# Side-chain substitutions in a nanobody against MutT

The target was the DNA mismatch repair protein MutT from Chloroflexota.

Target sequence: MSEKKYTKRHFTATGFLVNDVCVLLHWHEKVKAWLPLGGHIEENEDPVTAVLREIREESGIVANVFDSGSNFEFDNPLQITPPFTILIEDINDPIEGYHQHIDMIYICILDKSHNEKSEILPTGCLWVDIDSLRKKKPFLTPDGQLISPPDDVAIIASHAIKVVNGY

Starting nanobody, numbered sequentially rather than by an antibody scheme: QVQLQESGGGLVQPGGSLRLSCAASGSITDSDNVGWYRQAPGKQREPVAISTNRGTTTYAEPVKGRFTISRDNAQNKVYLQMNSLKPEDTAVYYCWLQGFLRPRESWGQGTQVTVSS

Predicted complex (target, then binder):
């Protein structure tokens, strides 16, 4: 592995937005799957900014990253919340071909001060509870299909719900 | 948690129509997802029609073109107009609601729809 030419890779940030015992998933039209919110980290963007931007763009919800770790109190350098975990995901894109995402996974929660006036979930967004994830409950897609979230999504989403609730 | 109560079920012949109604104990807003699920004997409960925020609607494939969901937020009611009913539509129909910032689902007690010649 270390001697092979590296595969093309993009950095992405993904947010498992937890509210109570649920996580927010959306129907990804291109991938045809129920996925957490996320997208590419833009040029000169840090992953925290990216994940919160993607959540707002895709759901309208204002969120914060959930941080259970220790923070150093620096004036310089600036510290940001590290991802909960990092995954390397294989992507087969019919236009770009095979590549990988280095996906920085965050657990997120609602920003209580900003969402009370709001707000409309876009078509295809749903709160999915931990029991539904465990039972592999299928959900109605915008085009009328019944599709369950992928297994890896369900595993991480269930874990995120437990972490936020202190289990 | 909002309490939901369905009405309007009954026995109908194939090709007939029924209109289901669901009364909510609390306010339904444009930010709430509301819908109808059904459960046939021996089967899992499945979604039938969902009205998302701003009134966008989604229908399960077997009911497209035959069923119409609507909502009256002022009266806290959700409706399902069911036309061209088939024996396969026989089930208990449940009203469902999930709020924007309160993600726990609310369910009604169900109303029986039987389509039989």
């Amino acid at each position: 592995m270390s001697e092979k030419k590296y595969t093309k890779r993009h950095f992405t940030a993904t947010g498992f937005l937890v509210n109570d015992v649920c996580v927010l998933l959306h129907w990804h039209e291109k991938v045809k799957a129920w996925l957490p919110l996320g997208g590419h980290i833009e040029e000169n963007e840090d992953p925290v900014t990216a994940v919160l931007r993607e959540i707002r763009e895709e759901s309208g919800i204002v969120a914060n990253v959930f941080d259970s770790g220790s923070n150093f109190e620096f004036d310089n350098p600036l510290q940001i919340t590290p991802p909960f975990t990092i995954l390397i995901e294989d992507i087969n894109d019919p236009i770009e071909g095979y590549h990988q995402h280095i996906d920085m996974i965050y657990i997120c929660i609602l920003d209580k001060s900003h969402n009370e006036k709001s707000e409309i979930l876009p078509t295809g967004c749903l709160w999915v509870d931990i029991d539904s994830l465990r039972k592999k409950k299928p959900f109605l897609t915008p085009d009328g299909q019944l599709i369950s979230p992928p297994d890896d999504v369900a595993i991480i989403a269930s874990h995120a719900i437990k972490v936020v609730n202190g289990y | 948690q909002v309490q939901l109560q369905e009405s309007g079920g009954g026995l109908v012949q194939p090709g007939g129509s029924l209109r289901l109604s669901c009364a909510a104990s609390g306010s339904i807003t444009d930010s709430d997802n509301v819908g109808w699920y059904r459960q046939a004997p021996g089967k899992q409960r499945e979604p039938v029609a969902i009205s998302t925020n701003r009134g966008t609607t989604t229908y399960a494939e077997p009911v497209k073109g035959r069923f119409t969901i609507s909502r009256d937020n002022a009266q806290n009611k959700v409706y399902l107009q069911m036309n061209s009913l088939k024996p396969e539509d026989t089930a208990v129909y449940y009203c469902w609601l999930q709020g924007f910032l309160r993600p726990r689902e609310s369910w009604g007690q169900g109303t029986q729809v039987t389509v039989s010649s």

All structures and effects on binding described here were computed, not measured.

## Design 1: Thr56 to Gly and Gly99 to Ser

The starting nanobody was the first incumbent, the design to beat. Its Thr56, in CDR2, grazed target Thr123, and its Gly99, in CDR3, grazed target Trp127. With Gly and Ser in their places, predicted binding dropped.

The variant could not be placed reliably on the target. Either a looser CDR2 or a more constrained CDR3 might have been responsible.

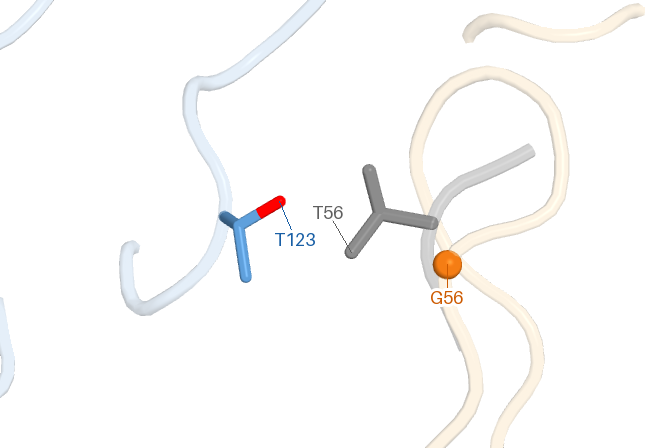
Thr56 to Gly beside target Thr123, with the old side chain gray, the new residue orange and the target blue. Dashes in these pictures mark polar contacts in a single prediction; the description keeps to bonds found in a majority of the models.

## Design 2: Asn33 to Lys and Arg104 to Leu

Asn33 in CDR1 lay at the edge of target Cys125, while Arg104 in CDR3 rested against target Asp20 in a salt bridge. Relative to the incumbent, the substitutions lowered predicted affinity.

No dependable complex emerged. Leucine cannot pair with a carboxylate, and lysine may have been too long for position 33, but the effects were not separated.

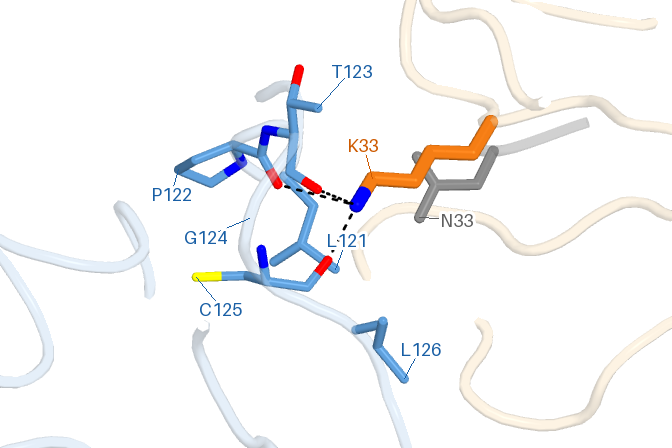
Asn33 to Lys near target Leu121 through Leu126.

## Design 3: Gln98 to Leu and Arg104 to Thr

Gln98 in CDR3 lay against target Trp127 and hydrogen-bonded to its backbone. It was replaced together with Arg104, the partner of target Asp20. Predicted affinity was severely compromised.

The binding geometry became uncertain. Leucine has no hydrogen-bonding side chain and threonine no charge, so two polar anchors were probably lost at once.

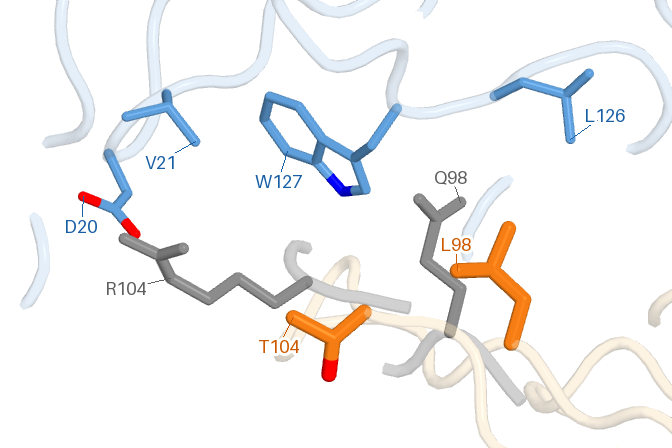
Gln98 to Leu and Arg104 to Thr, with target Asp20, Val21, Leu126 and Trp127.

## Design 4: Leu101 to His

Leu101 in CDR3 touched target Leu110 and Asn115, and its backbone hydrogen-bonded to target Asn19. When histidine was tried, modelled binding rose, and this design became the incumbent.

His101 traded those contacts for a hydrogen bond to the backbone of target Glu116. Binder Arg104 gained contact with target Val21, while binder Phe100 left target Ile120. A polar ring may have suited this polar stretch of the target better than leucine did.

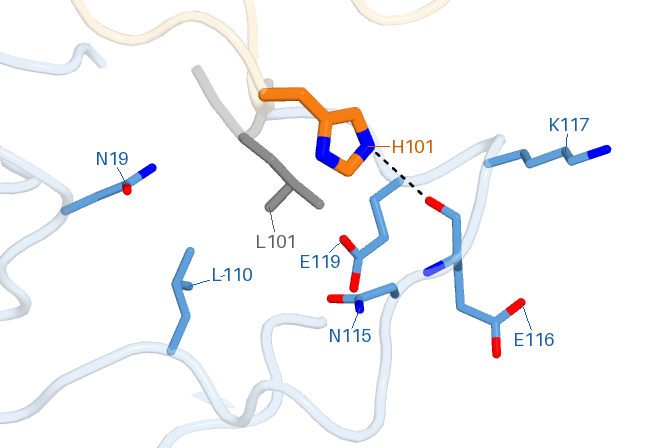
Leu101 to His among target Asn19, Leu110, Asn115, Glu116 and Glu119.

## Design 5: Gly99 to Lys

Binder Gly99, in marginal contact with target Trp127, was now replaced alone. Against the new incumbent, lysine lowered predicted affinity sharply.

The nanobody had no well-defined position on the target. Glycine adopts backbone angles that other residues resist, so a side chain here may have disturbed the shape of CDR3.

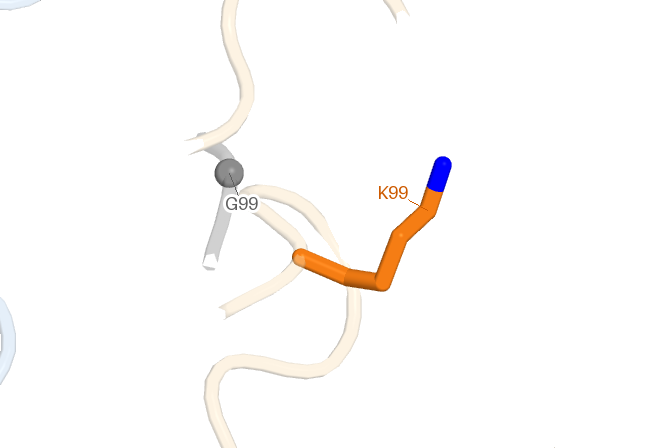
Gly99 to Lys, with no target residue near enough to be drawn.

## Design 6: Thr58 to Ser and Pro103 to Phe

Thr58 in CDR2 met target Leu140 and Pro142, and Pro103 in CDR3 nestled against target Asn19, Cys22 and Trp127. Expected affinity for the double variant was badly impaired.

No trustworthy arrangement was found. Serine removed a methyl group beside a nonpolar patch, while phenylalanine replaced a compact, rigid ring with a bulky one. Either could have spoiled the fit.

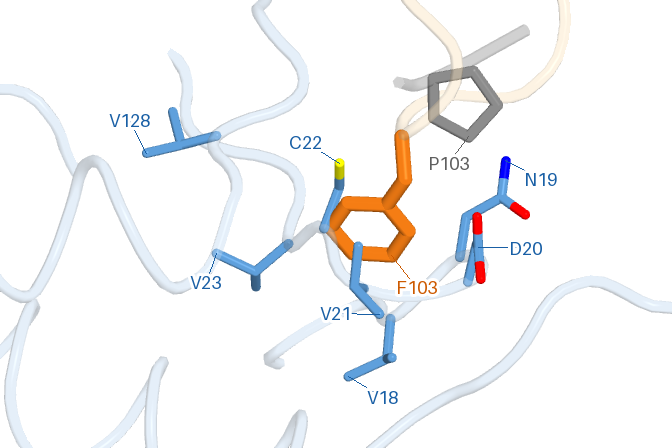
Pro103 to Phe, laid onto the earlier design's pose, near target Asn19, Asp20, Val21 and Cys22.

## Design 7: Gly99 to Asp and Arg104 to Lys

Binder Gly99 skirted target Trp127, and binder Arg104 now touched target Val21 as well as pairing with Asp20. With both replaced, computed binding fell steeply.

The complex was again poorly defined. Lysine kept the charge but lacked arginine's broad guanidinium group. Since a substitution at Gly99 had been damaging alone, however, lysine could not be assigned the blame.

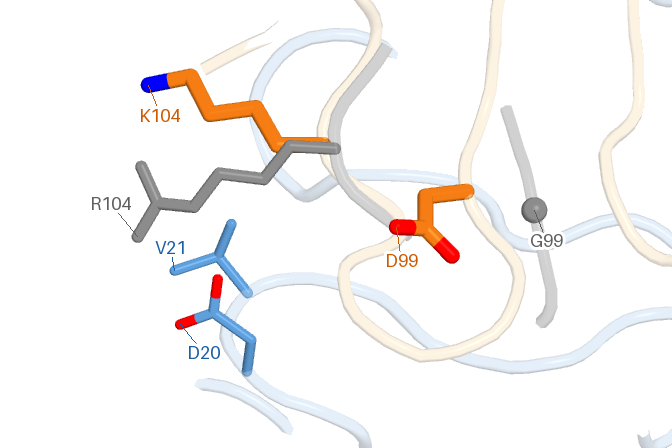
Arg104 to Lys and Gly99 to Asp, with target Asp20 and Val21.

## Design 8: Gly55 to Asp and Tyr59 to Ala

In CDR2, Gly55 had no consistent partner on the target, and Tyr59 only brushed target Leu140 and Gly144. Compared with the incumbent, the pair raised predicted affinity, and both substitutions were carried forward with His101.

Asp55 remained out of steady contact, and Ala59 was as peripheral as the tyrosine. New contacts appeared elsewhere: binder Ser31 and His101 reached target Glu119, and binder Phe100 reached target Ser118. The substituted residues' own contacts did not explain the gain.

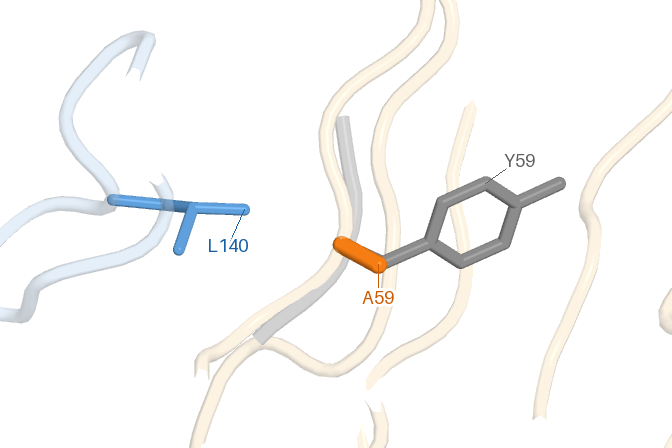
Tyr59 to Ala beside target Leu140.

## Design 9: Asn53 to Ile and Pro103 to Trp

Asn53 in CDR2 leaned on target Ile120, and binder Pro103 still sat against target Asn19, Cys22 and Trp127. Predicted affinity for this pair was greatly weakened.

The variant took up no convincing orientation. A second failure involving an aromatic residue at 103 suggested limited room or a need for proline's rigidity, although Ile53 may have contributed.

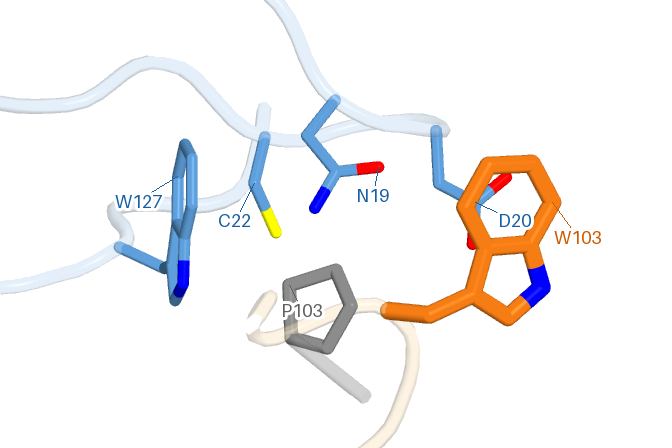
Pro103 to Trp, laid onto the earlier design's pose, with target Asn19, Asp20, Cys22 and Trp127.

## Design 10: Phe100 to Trp

Phe100 in CDR3 contacted target Ile61, Ser118, Glu119 and Leu121, and its backbone hydrogen-bonded to target Trp127. When tryptophan was tried, predicted binding dropped substantially.

The contacts could no longer be assigned with confidence. Aromatic character was evidently not enough, and the site probably could not accommodate the larger indole ring.

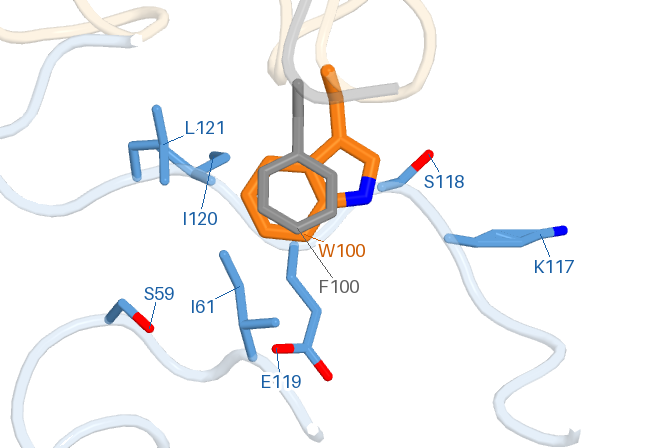
Phe100 to Trp, surrounded by target Ser59, Ile61 and Lys117 through Leu121.

## Design 11: Thr52 to Gln and Thr58 to Val

In CDR2, Thr52 just reached target Thr123, while Thr58 lay on target Leu140 and Pro142. Taking the incumbent as baseline, the substitutions raised modelled affinity, and this design replaced it.

Gln52 settled against target Thr123 and hydrogen-bonded to the backbone of Gly124, and binder Thr56 gained a hydrogen bond to target Thr123. Val58 kept the same nonpolar partners, with a methyl in place of a hydroxyl. Longer polar reach and a better hydrophobic match were both plausible contributors.

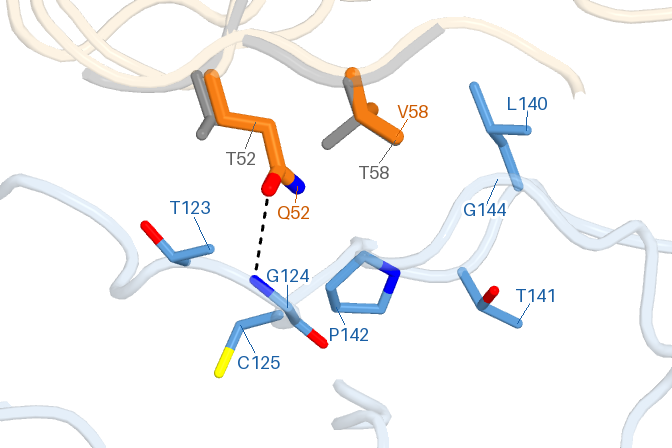
Thr58 to Val and Thr52 to Gln, with target Thr123, Gly124, Leu140 and Pro142.

## Design 12: Asp32 to Asn

Asp32 in CDR1 made no lasting contact with the target. Predicted affinity for its neutral amide counterpart was heavily compromised.

Asn32 also lacked a steady partner, but other contacts gave way. Binder Asn53 lost a hydrogen bond to the backbone of target Leu121, the binder's Gly99 backbone lost one to target Trp127, and binder Phe100 parted from target Leu110. The carboxylate may have helped organize the binding loops from within the nanobody.

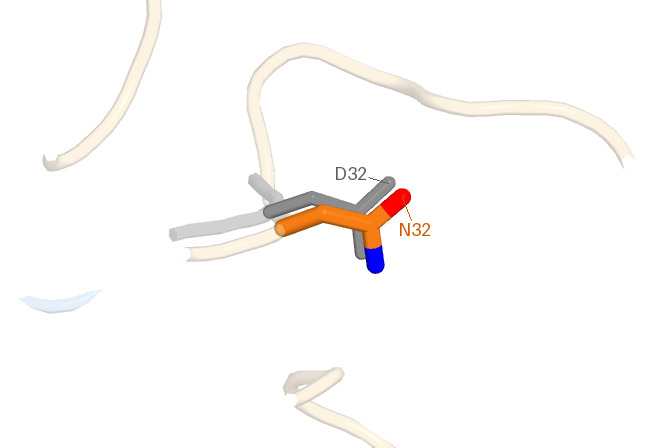
Asp32 to Asn, with no target residue close enough to appear.

## Design 13: Asp32 to Asn and Asn53 to Thr

The substitution of binder Asp32, which stood clear of the target, was combined with one at binder Asn53, which touched target Ile120 and bonded to the Leu121 backbone. Computed binding fell far below the incumbent's.

Thr53 only skimmed target Ile120, although binder Asp30 gained contact with it. Hydrogen bonds from binder Thr56 to target Thr123 and from binder Gly99 to target Trp127 disappeared. Asn32, already costly alone, was the likelier cause.

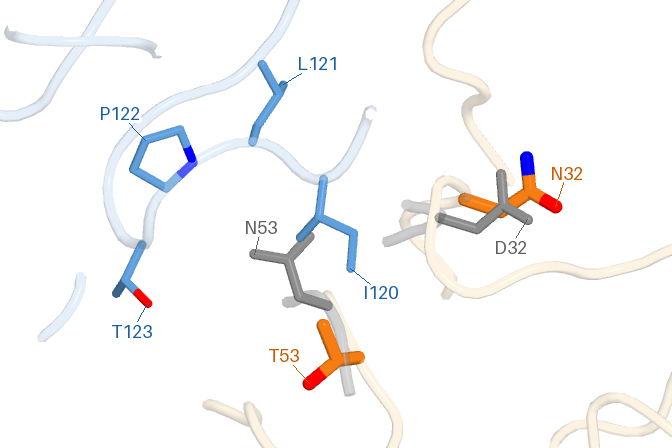
Asn53 to Thr and Asp32 to Asn, with target Ile120 through Thr123.

## Design 14: Ser31 to Asn

Ser31 in CDR1 made glancing contact with target Glu119 and Ile120. Relative to the incumbent, asparagine lowered predicted affinity markedly.

Yet Asn31 pressed against both residues and hydrogen-bonded to the backbone of target Lys117 and Glu119. These added contacts did not explain the loss, and showed that a busier interface need not be a better one.

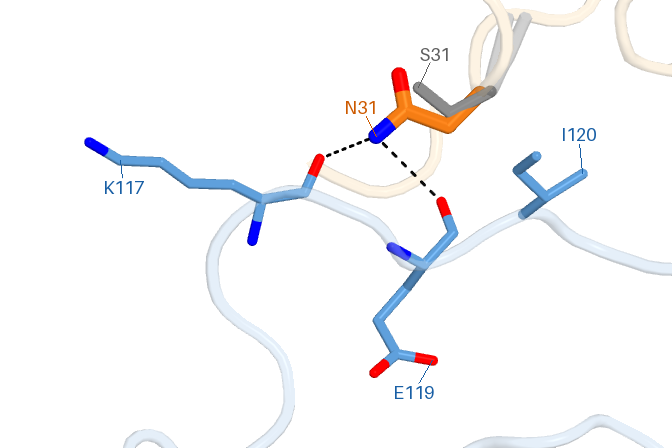
Ser31 to Asn beside target Lys117, Glu119 and Ile120.

## Design 15: Val58 to Ala and Gly99 to Gln

Binder Val58 covered target Leu140 and Pro142, and the backbone of binder Gly99 hydrogen-bonded to target Trp127. Expected affinity for this combination was reduced.

Ala58 retained both partners, but Gln99 had no stable target contact, and binder Phe100 lost target Leu110. This fitted a preference for glycine at 99, though alanine's smaller surface might also have mattered.

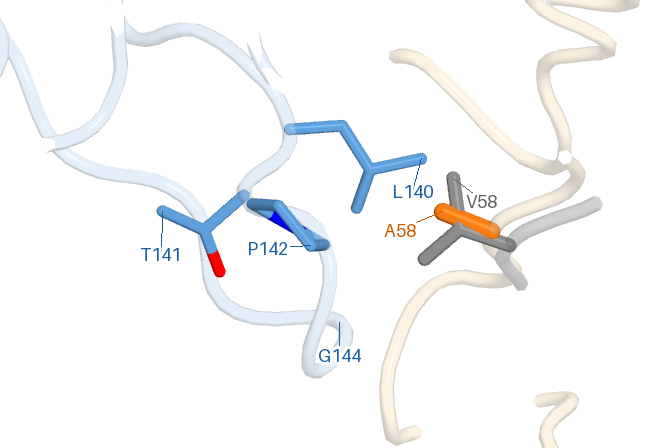
Val58 to Ala near target Leu140, Thr141, Pro142 and Gly144.

## Design 16: Asn53 to Thr

Binder Asn53, which contacted target Ile120 and bonded to the Leu121 backbone, was replaced alone. Modelled binding held roughly steady, and the incumbent was retained.

Thr53 gave up that bond and made only slight contact with target Ile120, and binder Thr56 lost its bond to target Thr123. Both bonds thus appeared dispensable, which further implicated Asn32 in design 13.

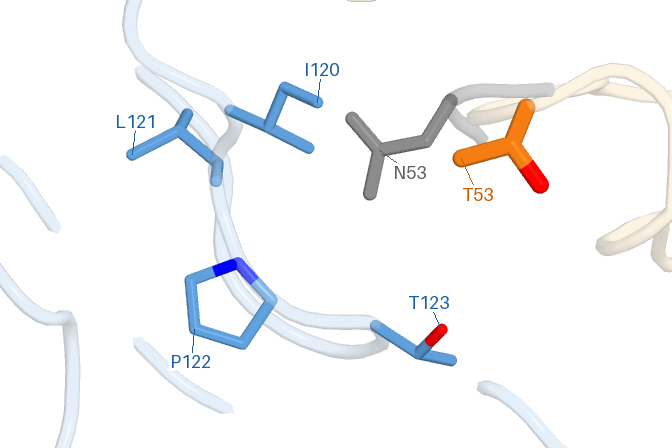
Asn53 to Thr beside target Ile120 through Thr123.

## The resulting design and what the target favored

Design 11 was the best overall, carrying Thr52 to Gln, Gly55 to Asp, Thr58 to Val, Tyr59 to Ala and Leu101 to His. It was predicted to bind far better than the starting nanobody, with moderate confidence in the modelled interface.

Final sequence: QVQLQESGGGLVQPGGSLRLSCAASGSITDSDNVGWYRQAPGKQREPVAISQNRDTTVAAEPVKGRFTISRDNAQNKVYLQMNSLKPEDTAVYYCWLQGFHRPRESWGQGTQVTVSS

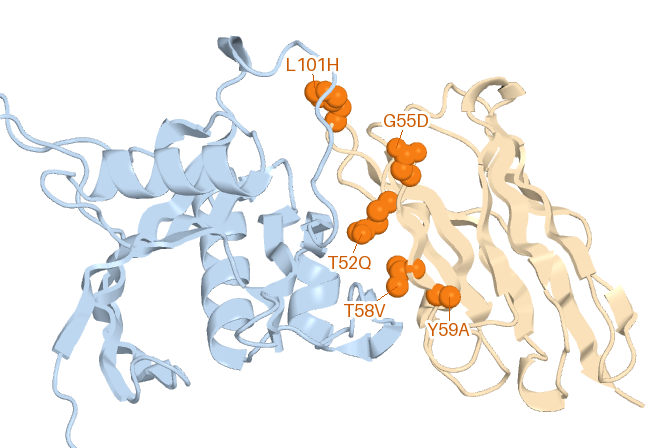
The final complex, with the target pale blue, the binder pale orange and the side chains that differ from the start as orange spheres.

In CDR3, the predictions favored Gly99 and Phe100. The glycine backbone bonded to target Trp127, while the phenylalanine contacted target Ile61, Leu110, Asn115, Glu119, Leu121 and Trp127 and bonded through its backbone to Asn19. Histidine was preferred to leucine at 101, although its direct contacts did not persist in the final model. Polar Gln98 and compact Pro103 against target Trp127, and cationic Arg104 against target Asp20, also seemed worth keeping, but were only ever replaced in pairs of substitutions.

In CDR2, the predictions favored the combination of a longer polar side chain at 52, reaching target Thr123 and Gly124, and a nonpolar one at 58, on target Leu140 and Pro142. Asp55 and Ala59 were favored together, and position 53 accepted Asn or Thr. Untested contacts completed the interface: binder Pro47 and Ile50 met target Leu140, binder Glu61 and Lys64 bonded to the target backbone at Gly144 and Asp143, and binder Glu105 paired with target Lys137 despite the nearby like charge of Asp129.

The predictions argued against adding a side chain at binder position 99, enlarging Phe100 to Trp or, less certainly, placing an aromatic residue at 103. In CDR1 they favored keeping Ser31 and Asp32, where even conservative substitutions to asparagine were costly despite little or no original contact with the target.